# Tuning a nanobody against glucose-6-phosphate isomerase

The target was glucose-6-phosphate isomerase from Actinomycetes, possibly a single domain of it: MQPVPVVRHLDEVAEITWSDHRGRISFRTGIGDGTVPSADLCSGVARLEPGGWLALHRHAAPEVYQVLSGTGVVTLDGQQHEVGAGSAVYIPGNREHGIRNSGDGPLEFVYVYQTDSITDVDYVWSPAG

The starting binder was a nanobody of 119 residues: QVQLQESGGGLVQAGGSLRLSCAASGITISGRDVAWYRQTPGKQRERIAIILSDGDTDYVDSVKGRFTISRDDAKNTMYLQMNSLIPEDTAVYYCNLDKWSGRGPEDFWGRGTQVTVSS

Every structure here, and every gain, loss or neutral result, was computed rather than measured. Numbering runs sequentially along each chain and follows no antibody scheme.

The site combined the target's aromatic Trp18, Tyr123 and Trp125 with its polar His21, charged Arg22 and Asp122, and a short helix carrying Ile118 and Thr119. All three binding loops, CDR1 to CDR3, reached it. Each design was built on the baseline, the best sequence at that point, and compared with it. Mutated residues always belong to the binder.

## Loops facing Trp125 and the helix

The first design combined Gly31→Phe and Leu52→Ile. Gly31 had formed a backbone hydrogen bond with target Trp125, and Leu52 had rested against target His21. According to the prediction, the pair made the binder far worse at holding the target. No reliable binding mode emerged. Phenylalanine may have crowded a close backbone approach, but neither mutation was tested alone.

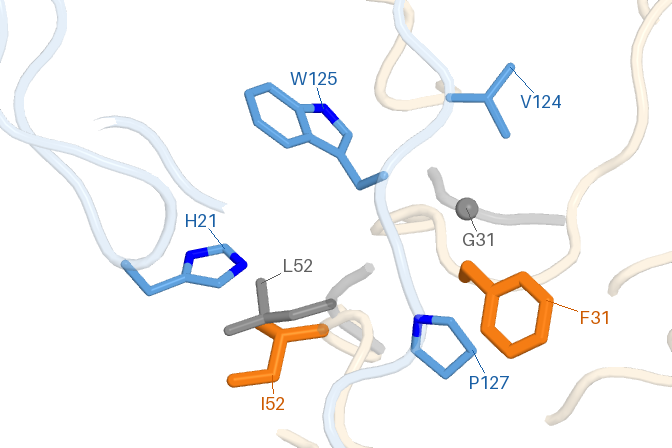
Gly31→Phe and Leu52→Ile near target His21 and Trp125, with old side chains gray, new ones orange and target residues blue. In every panel, a dashed line is a polar contact in that particular model; the description keeps to bonds found in a majority of the models.

Trp100→Asp came with Arg103→Leu. Trp100 had lain against target Trp18, Arg22, Tyr123 and Trp125, with a backbone hydrogen bond to Tyr123, while Arg103 had touched the helix. The pair was a large predicted setback, leaving the binder's placement uncertain. A small charged group probably suited the aromatic surroundings poorly, though leucine's share was unknown.

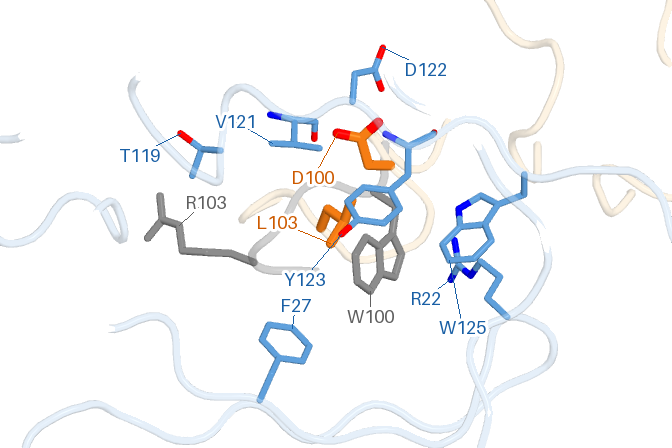
Trp100→Asp and Arg103→Leu overlaid on the baseline pose, with target Arg22, Thr119, Tyr123 and Trp125.

Ser101→Leu enlarged a residue that had sat against target Thr119. Predicted binding went sharply downward, and the complex could not be modelled with confidence. Leucine may have lacked room, or serine itself may have helped shape the loop.

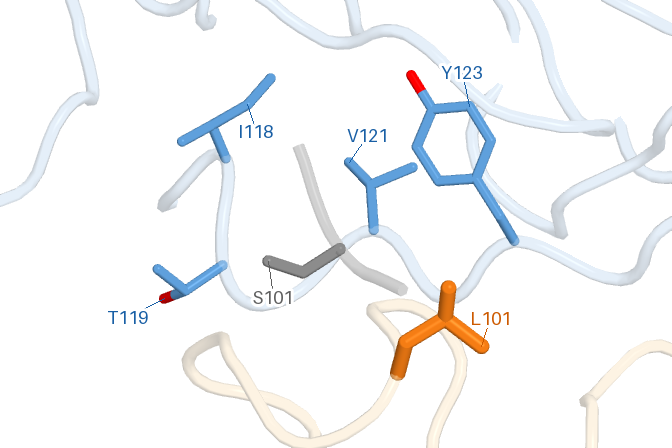
Ser101→Leu overlaid on the baseline pose, beside target Ile118, Thr119 and Tyr123.

Trp100→Asn and Ser101→Val together replaced the ring in the aromatic cluster and the serine beside target Thr119. The computed outcome was a steep decline, with no dependable pose. Neutral asparagine would cover little of tryptophan's surface, but valine could also have been responsible.

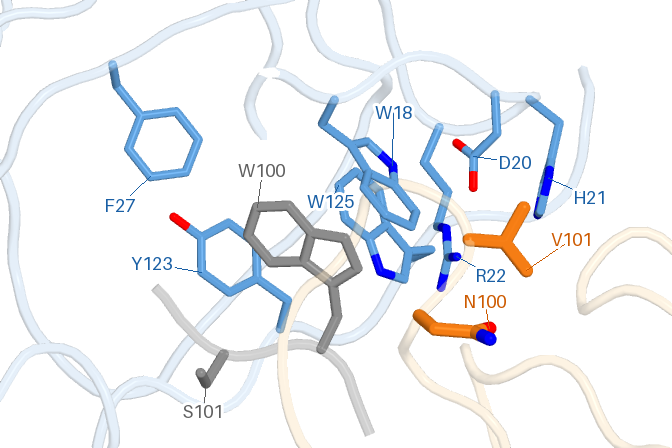
Trp100→Asn and Ser101→Val overlaid on the baseline pose, with target Trp18, Arg22, Tyr123 and Trp125.

Arg103→Ile replaced a long, charged side chain that had leaned on target Ile118 and Thr119. Predicted affinity improved, and this design became the baseline. Isoleucine kept those contacts and also reached target Ile16. A compact nonpolar group probably suited this isoleucine-lined patch better than a flexible, charged one.

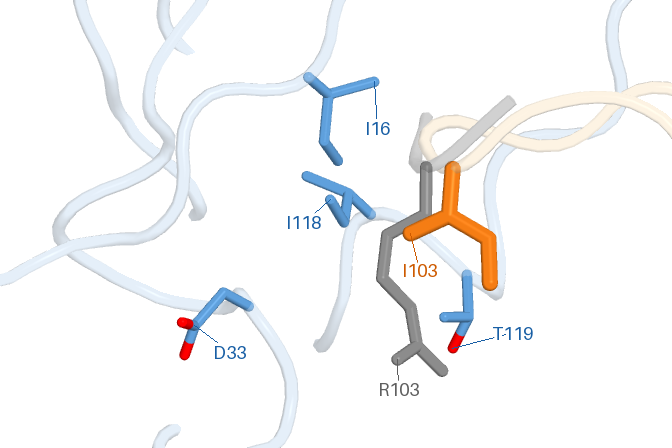
Arg103→Ile among target Ile16, Ile118 and Thr119.

## Around Arg22 and Trp18

Ser53→Ala removed a hydroxyl from a residue that had hydrogen-bonded to target Arg22. Once it was introduced, the modelled interaction stayed about as strong, and serine was retained. Alanine only grazed target Trp125. The lost bond was apparently worth little, perhaps because the binder's Asp33 and Asp98 already engaged that arginine.

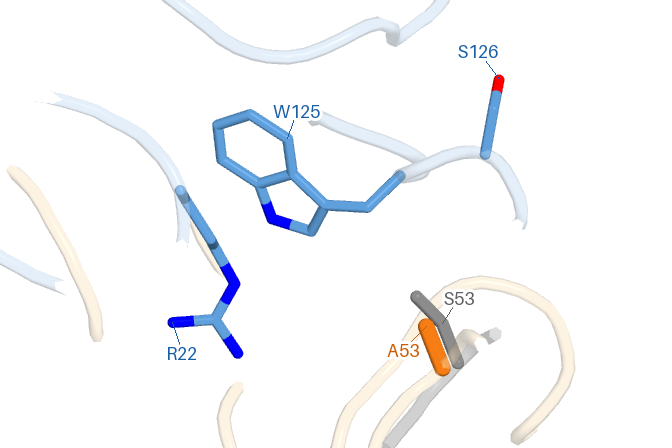
Ser53→Ala near target Arg22 and Trp125.

Gly102→Pro was paired with Pro105→Thr. Gly102 had made a backbone hydrogen bond with target Ile118, whereas Pro105 had no lasting contact. The prediction had the binder holding the target far better, and both mutations entered the baseline.

Pro102 gave up the glycine's bond but nestled against target Phe27, Ile118 and Tyr123, and its backbone hydrogen-bonded to target Trp18, which Thr105 also touched. The binder's Ser53 now met Trp125, its Lys99 bonded to the Thr119 backbone, and its Trp100 reached Phe27. Trp100's backbone bond to Tyr123 and Ile103's contact with Ile16 disappeared. Proline plausibly filled a hydrophobic hollow and stiffened the loop, although this design could not divide the credit.

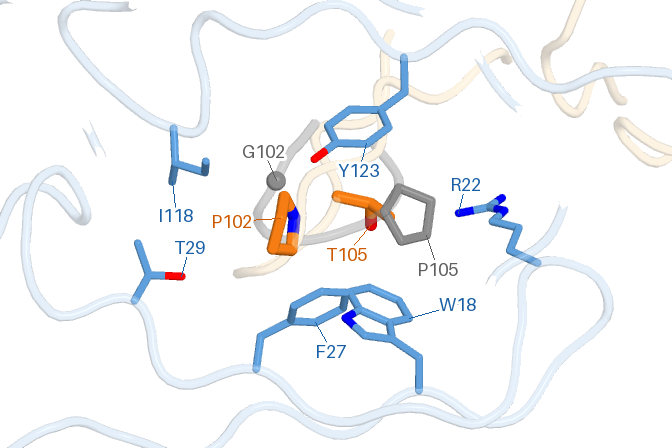
Gly102→Pro and Pro105→Thr with target Trp18, Phe27, Ile118 and Tyr123.

Asp33→Gly removed the binder side chain that had hydrogen-bonded to target His21 and formed a salt bridge with target Arg22. It was a major predicted setback, and no trustworthy pose remained. The carboxylate probably anchored CDR1, and glycine may also have loosened the backbone.

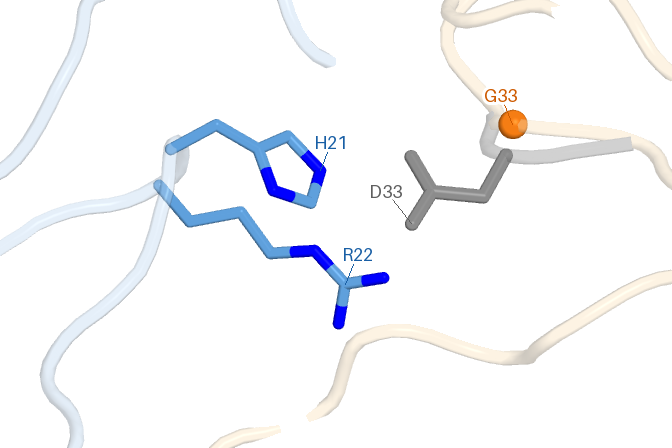
Asp33→Gly overlaid on the baseline pose, facing target His21 and Arg22.

Pro102→Trp came with Ile103→Glu. Pro102 had occupied the hollow beside target Phe27, and Ile103 had touched the target's Asp33, Ile118 and Thr119. Computed binding fell steeply, without a settled arrangement. Tryptophan may have overfilled the hollow, or glutamate may have been repelled by the target's Asp33.

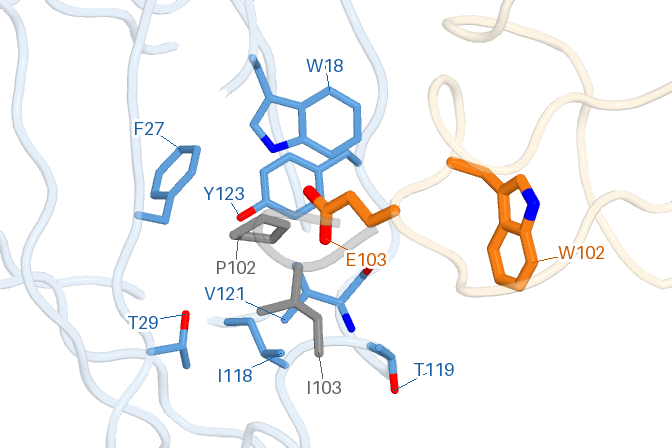
Pro102→Trp and Ile103→Glu overlaid on the baseline pose, with target Trp18, Phe27, Ile118 and Thr119.

Leu52→Phe and Pro102→His placed aromatic rings where leucine had met target His21 and proline had met target Phe27, Ile118 and Tyr123. The predicted outcome was a large decline, with the pose unresolved. Losing proline's compact, rigid ring was a plausible cause, but phenylalanine could not be ruled out.

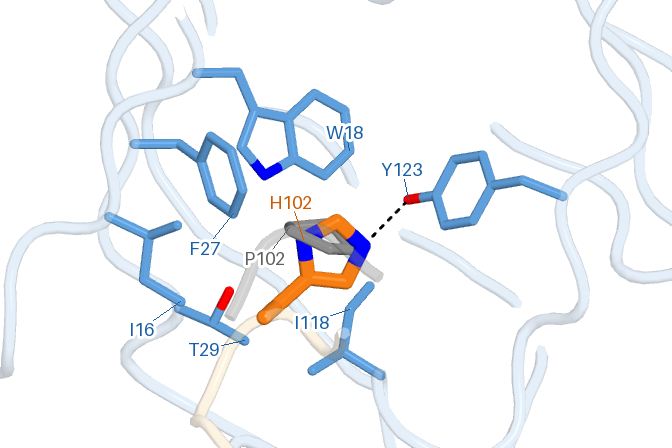
Pro102→His beside target Trp18, Phe27, Ile118 and Tyr123.

Trp100→Ile substituted a smaller hydrophobic group for the ring touching target Trp18, Arg22, Phe27, Tyr123 and Trp125. Predicted affinity was greatly reduced. Isoleucine still met Trp18 and Arg22 and restored the backbone bond to Tyr123, but lost the other side-chain contacts. The binder's Ser101 shifted from Thr119 to Val121, its Pro102 touched Tyr113 but lost the bond to Trp18, and its Asp54 lost a backbone bond to Ala128. Hydrophobicity alone seemed insufficient here, and tryptophan's broad ring probably mattered.

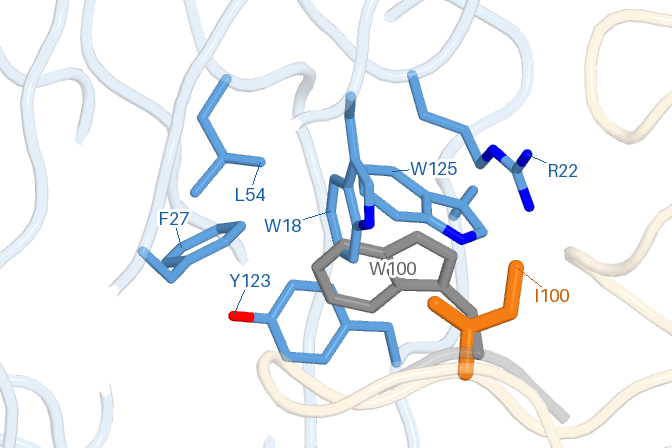
Trp100→Ile among target Trp18, Arg22, Phe27, Tyr123 and Trp125.

## The CDR2 flank and the Asp122 edge

Thr57→Ile changed a CDR2 residue with no persistent target contact. With it in place, the modelled interaction strengthened, and the mutation joined the baseline. Isoleucine made no regular contact either, so the contacts did not explain the gain.

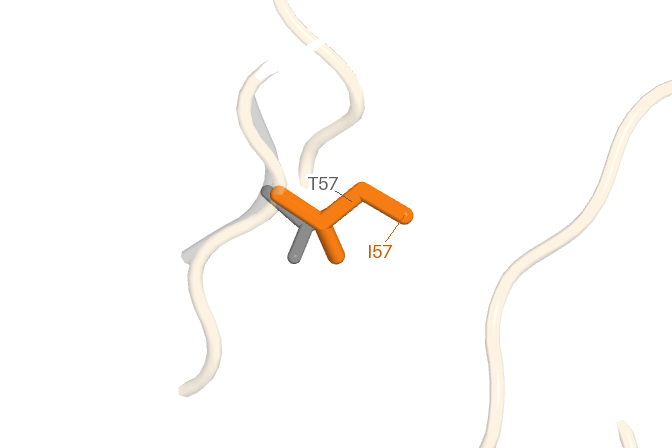
Thr57→Ile, with no target residue close enough to be drawn.

Arg32→Lys exchanged one positive side chain for another at the salt bridge with target Asp122. According to the prediction, the binder held the target about as well as before, and arginine stayed. Lysine preserved the bridge, while the binder's Asp54 picked up a contact with target His21. Charge seemed to matter more here than exact shape.

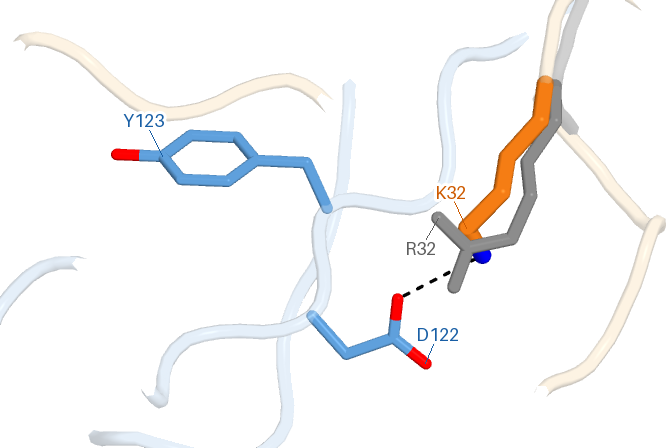
Arg32→Lys beside target Asp122 and Tyr123.

## Along CDR3

Ser101→Gly removed the side chain resting on target Thr119. This was predicted to be a severe setback, and the binder could not be placed reliably. Since both leucine and glycine fared badly, crowding could not be the whole explanation. Serine may have offered a close fit without making the loop too flexible.

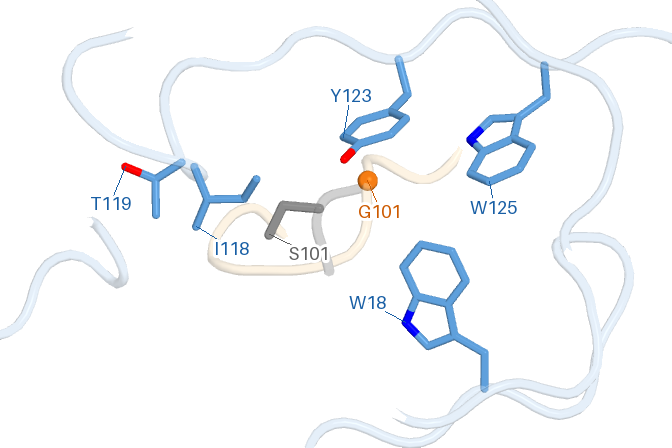
Ser101→Gly near target Ile118, Thr119 and Tyr123.

Asp98→Arg reversed the charge of a residue salt-bridged to target Arg22. Predicted binding moved strongly downward. Arg98 found no stable partner, and the binder's Asp33 lost its own bridge to Arg22. Lys99 lost its bond to target Thr119, and Trp100 exchanged target Trp18 for His21. Repulsion between the arginines probably disturbed the surrounding network.

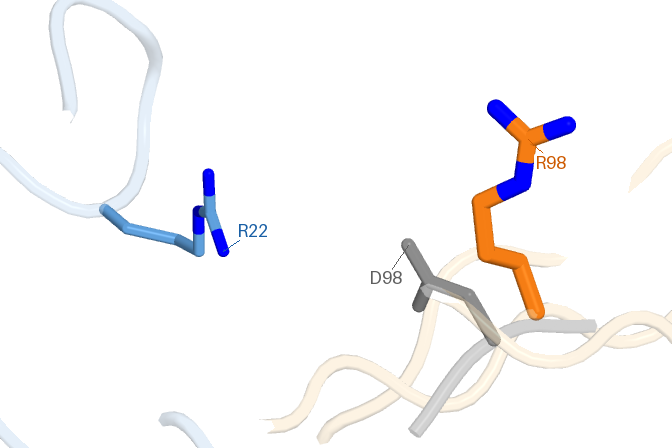
Asp98→Arg facing target Arg22.

Thr105→Pro restored the original residue where threonine had touched target Trp18. The computed outcome was a decline, so threonine stayed. Proline also touched Trp18, but the binder's Pro102 lost its hydrogen bond to that residue and Ser101 lost contact with target Thr119. Threonine thus contributed in its own right, perhaps by allowing a loop shape that proline restricted.

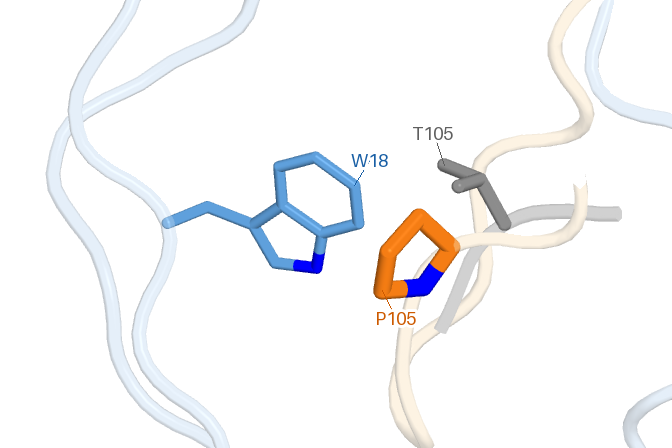
Thr105→Pro beside target Trp18.

## The assembled interface

The best design overall carried Thr57→Ile, Gly102→Pro, Arg103→Ile and Pro105→Thr: QVQLQESGGGLVQAGGSLRLSCAASGITISGRDVAWYRQTPGKQRERIAIILSDGDIDYVDSVKGRFTISRDDAKNTMYLQMNSLIPEDTAVYYCNLDKWSPIGTEDFWGRGTQVTVSS

It was predicted to bind far better than the starting nanobody, with a confidently modelled interface.

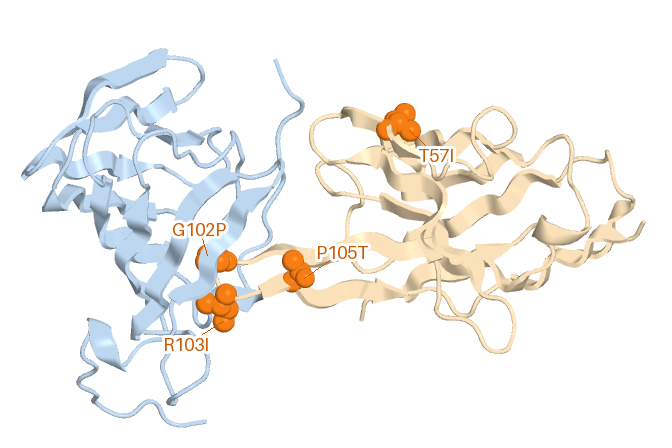
The whole final complex, with the target pale blue, the binder pale orange and side chains that differ from the start as orange spheres.

The predictions favored a binder with tryptophan at position 100, spanning the target's aromatic cluster, and acidic residues at 33 and 98, facing target Arg22. Along the target's helix they favored serine at 101 and nonpolar isoleucine at 103. Proline at 102, in the hollow by target Phe27, was favored together with threonine at 105. Either arginine or lysine served at 32, opposite target Asp122. Position 53 tolerated alanine, and isoleucine at 57 helped for no visible reason.

The predictions argued against shrinking Trp100, replacing Ser101 with leucine or glycine, stripping or reversing the negative charges around target Arg22, and returning proline to 105. Bulky rings at 102, glutamate at 103 and changes at 31 or 52 also looked unfavorable, though these were tested only in pairs.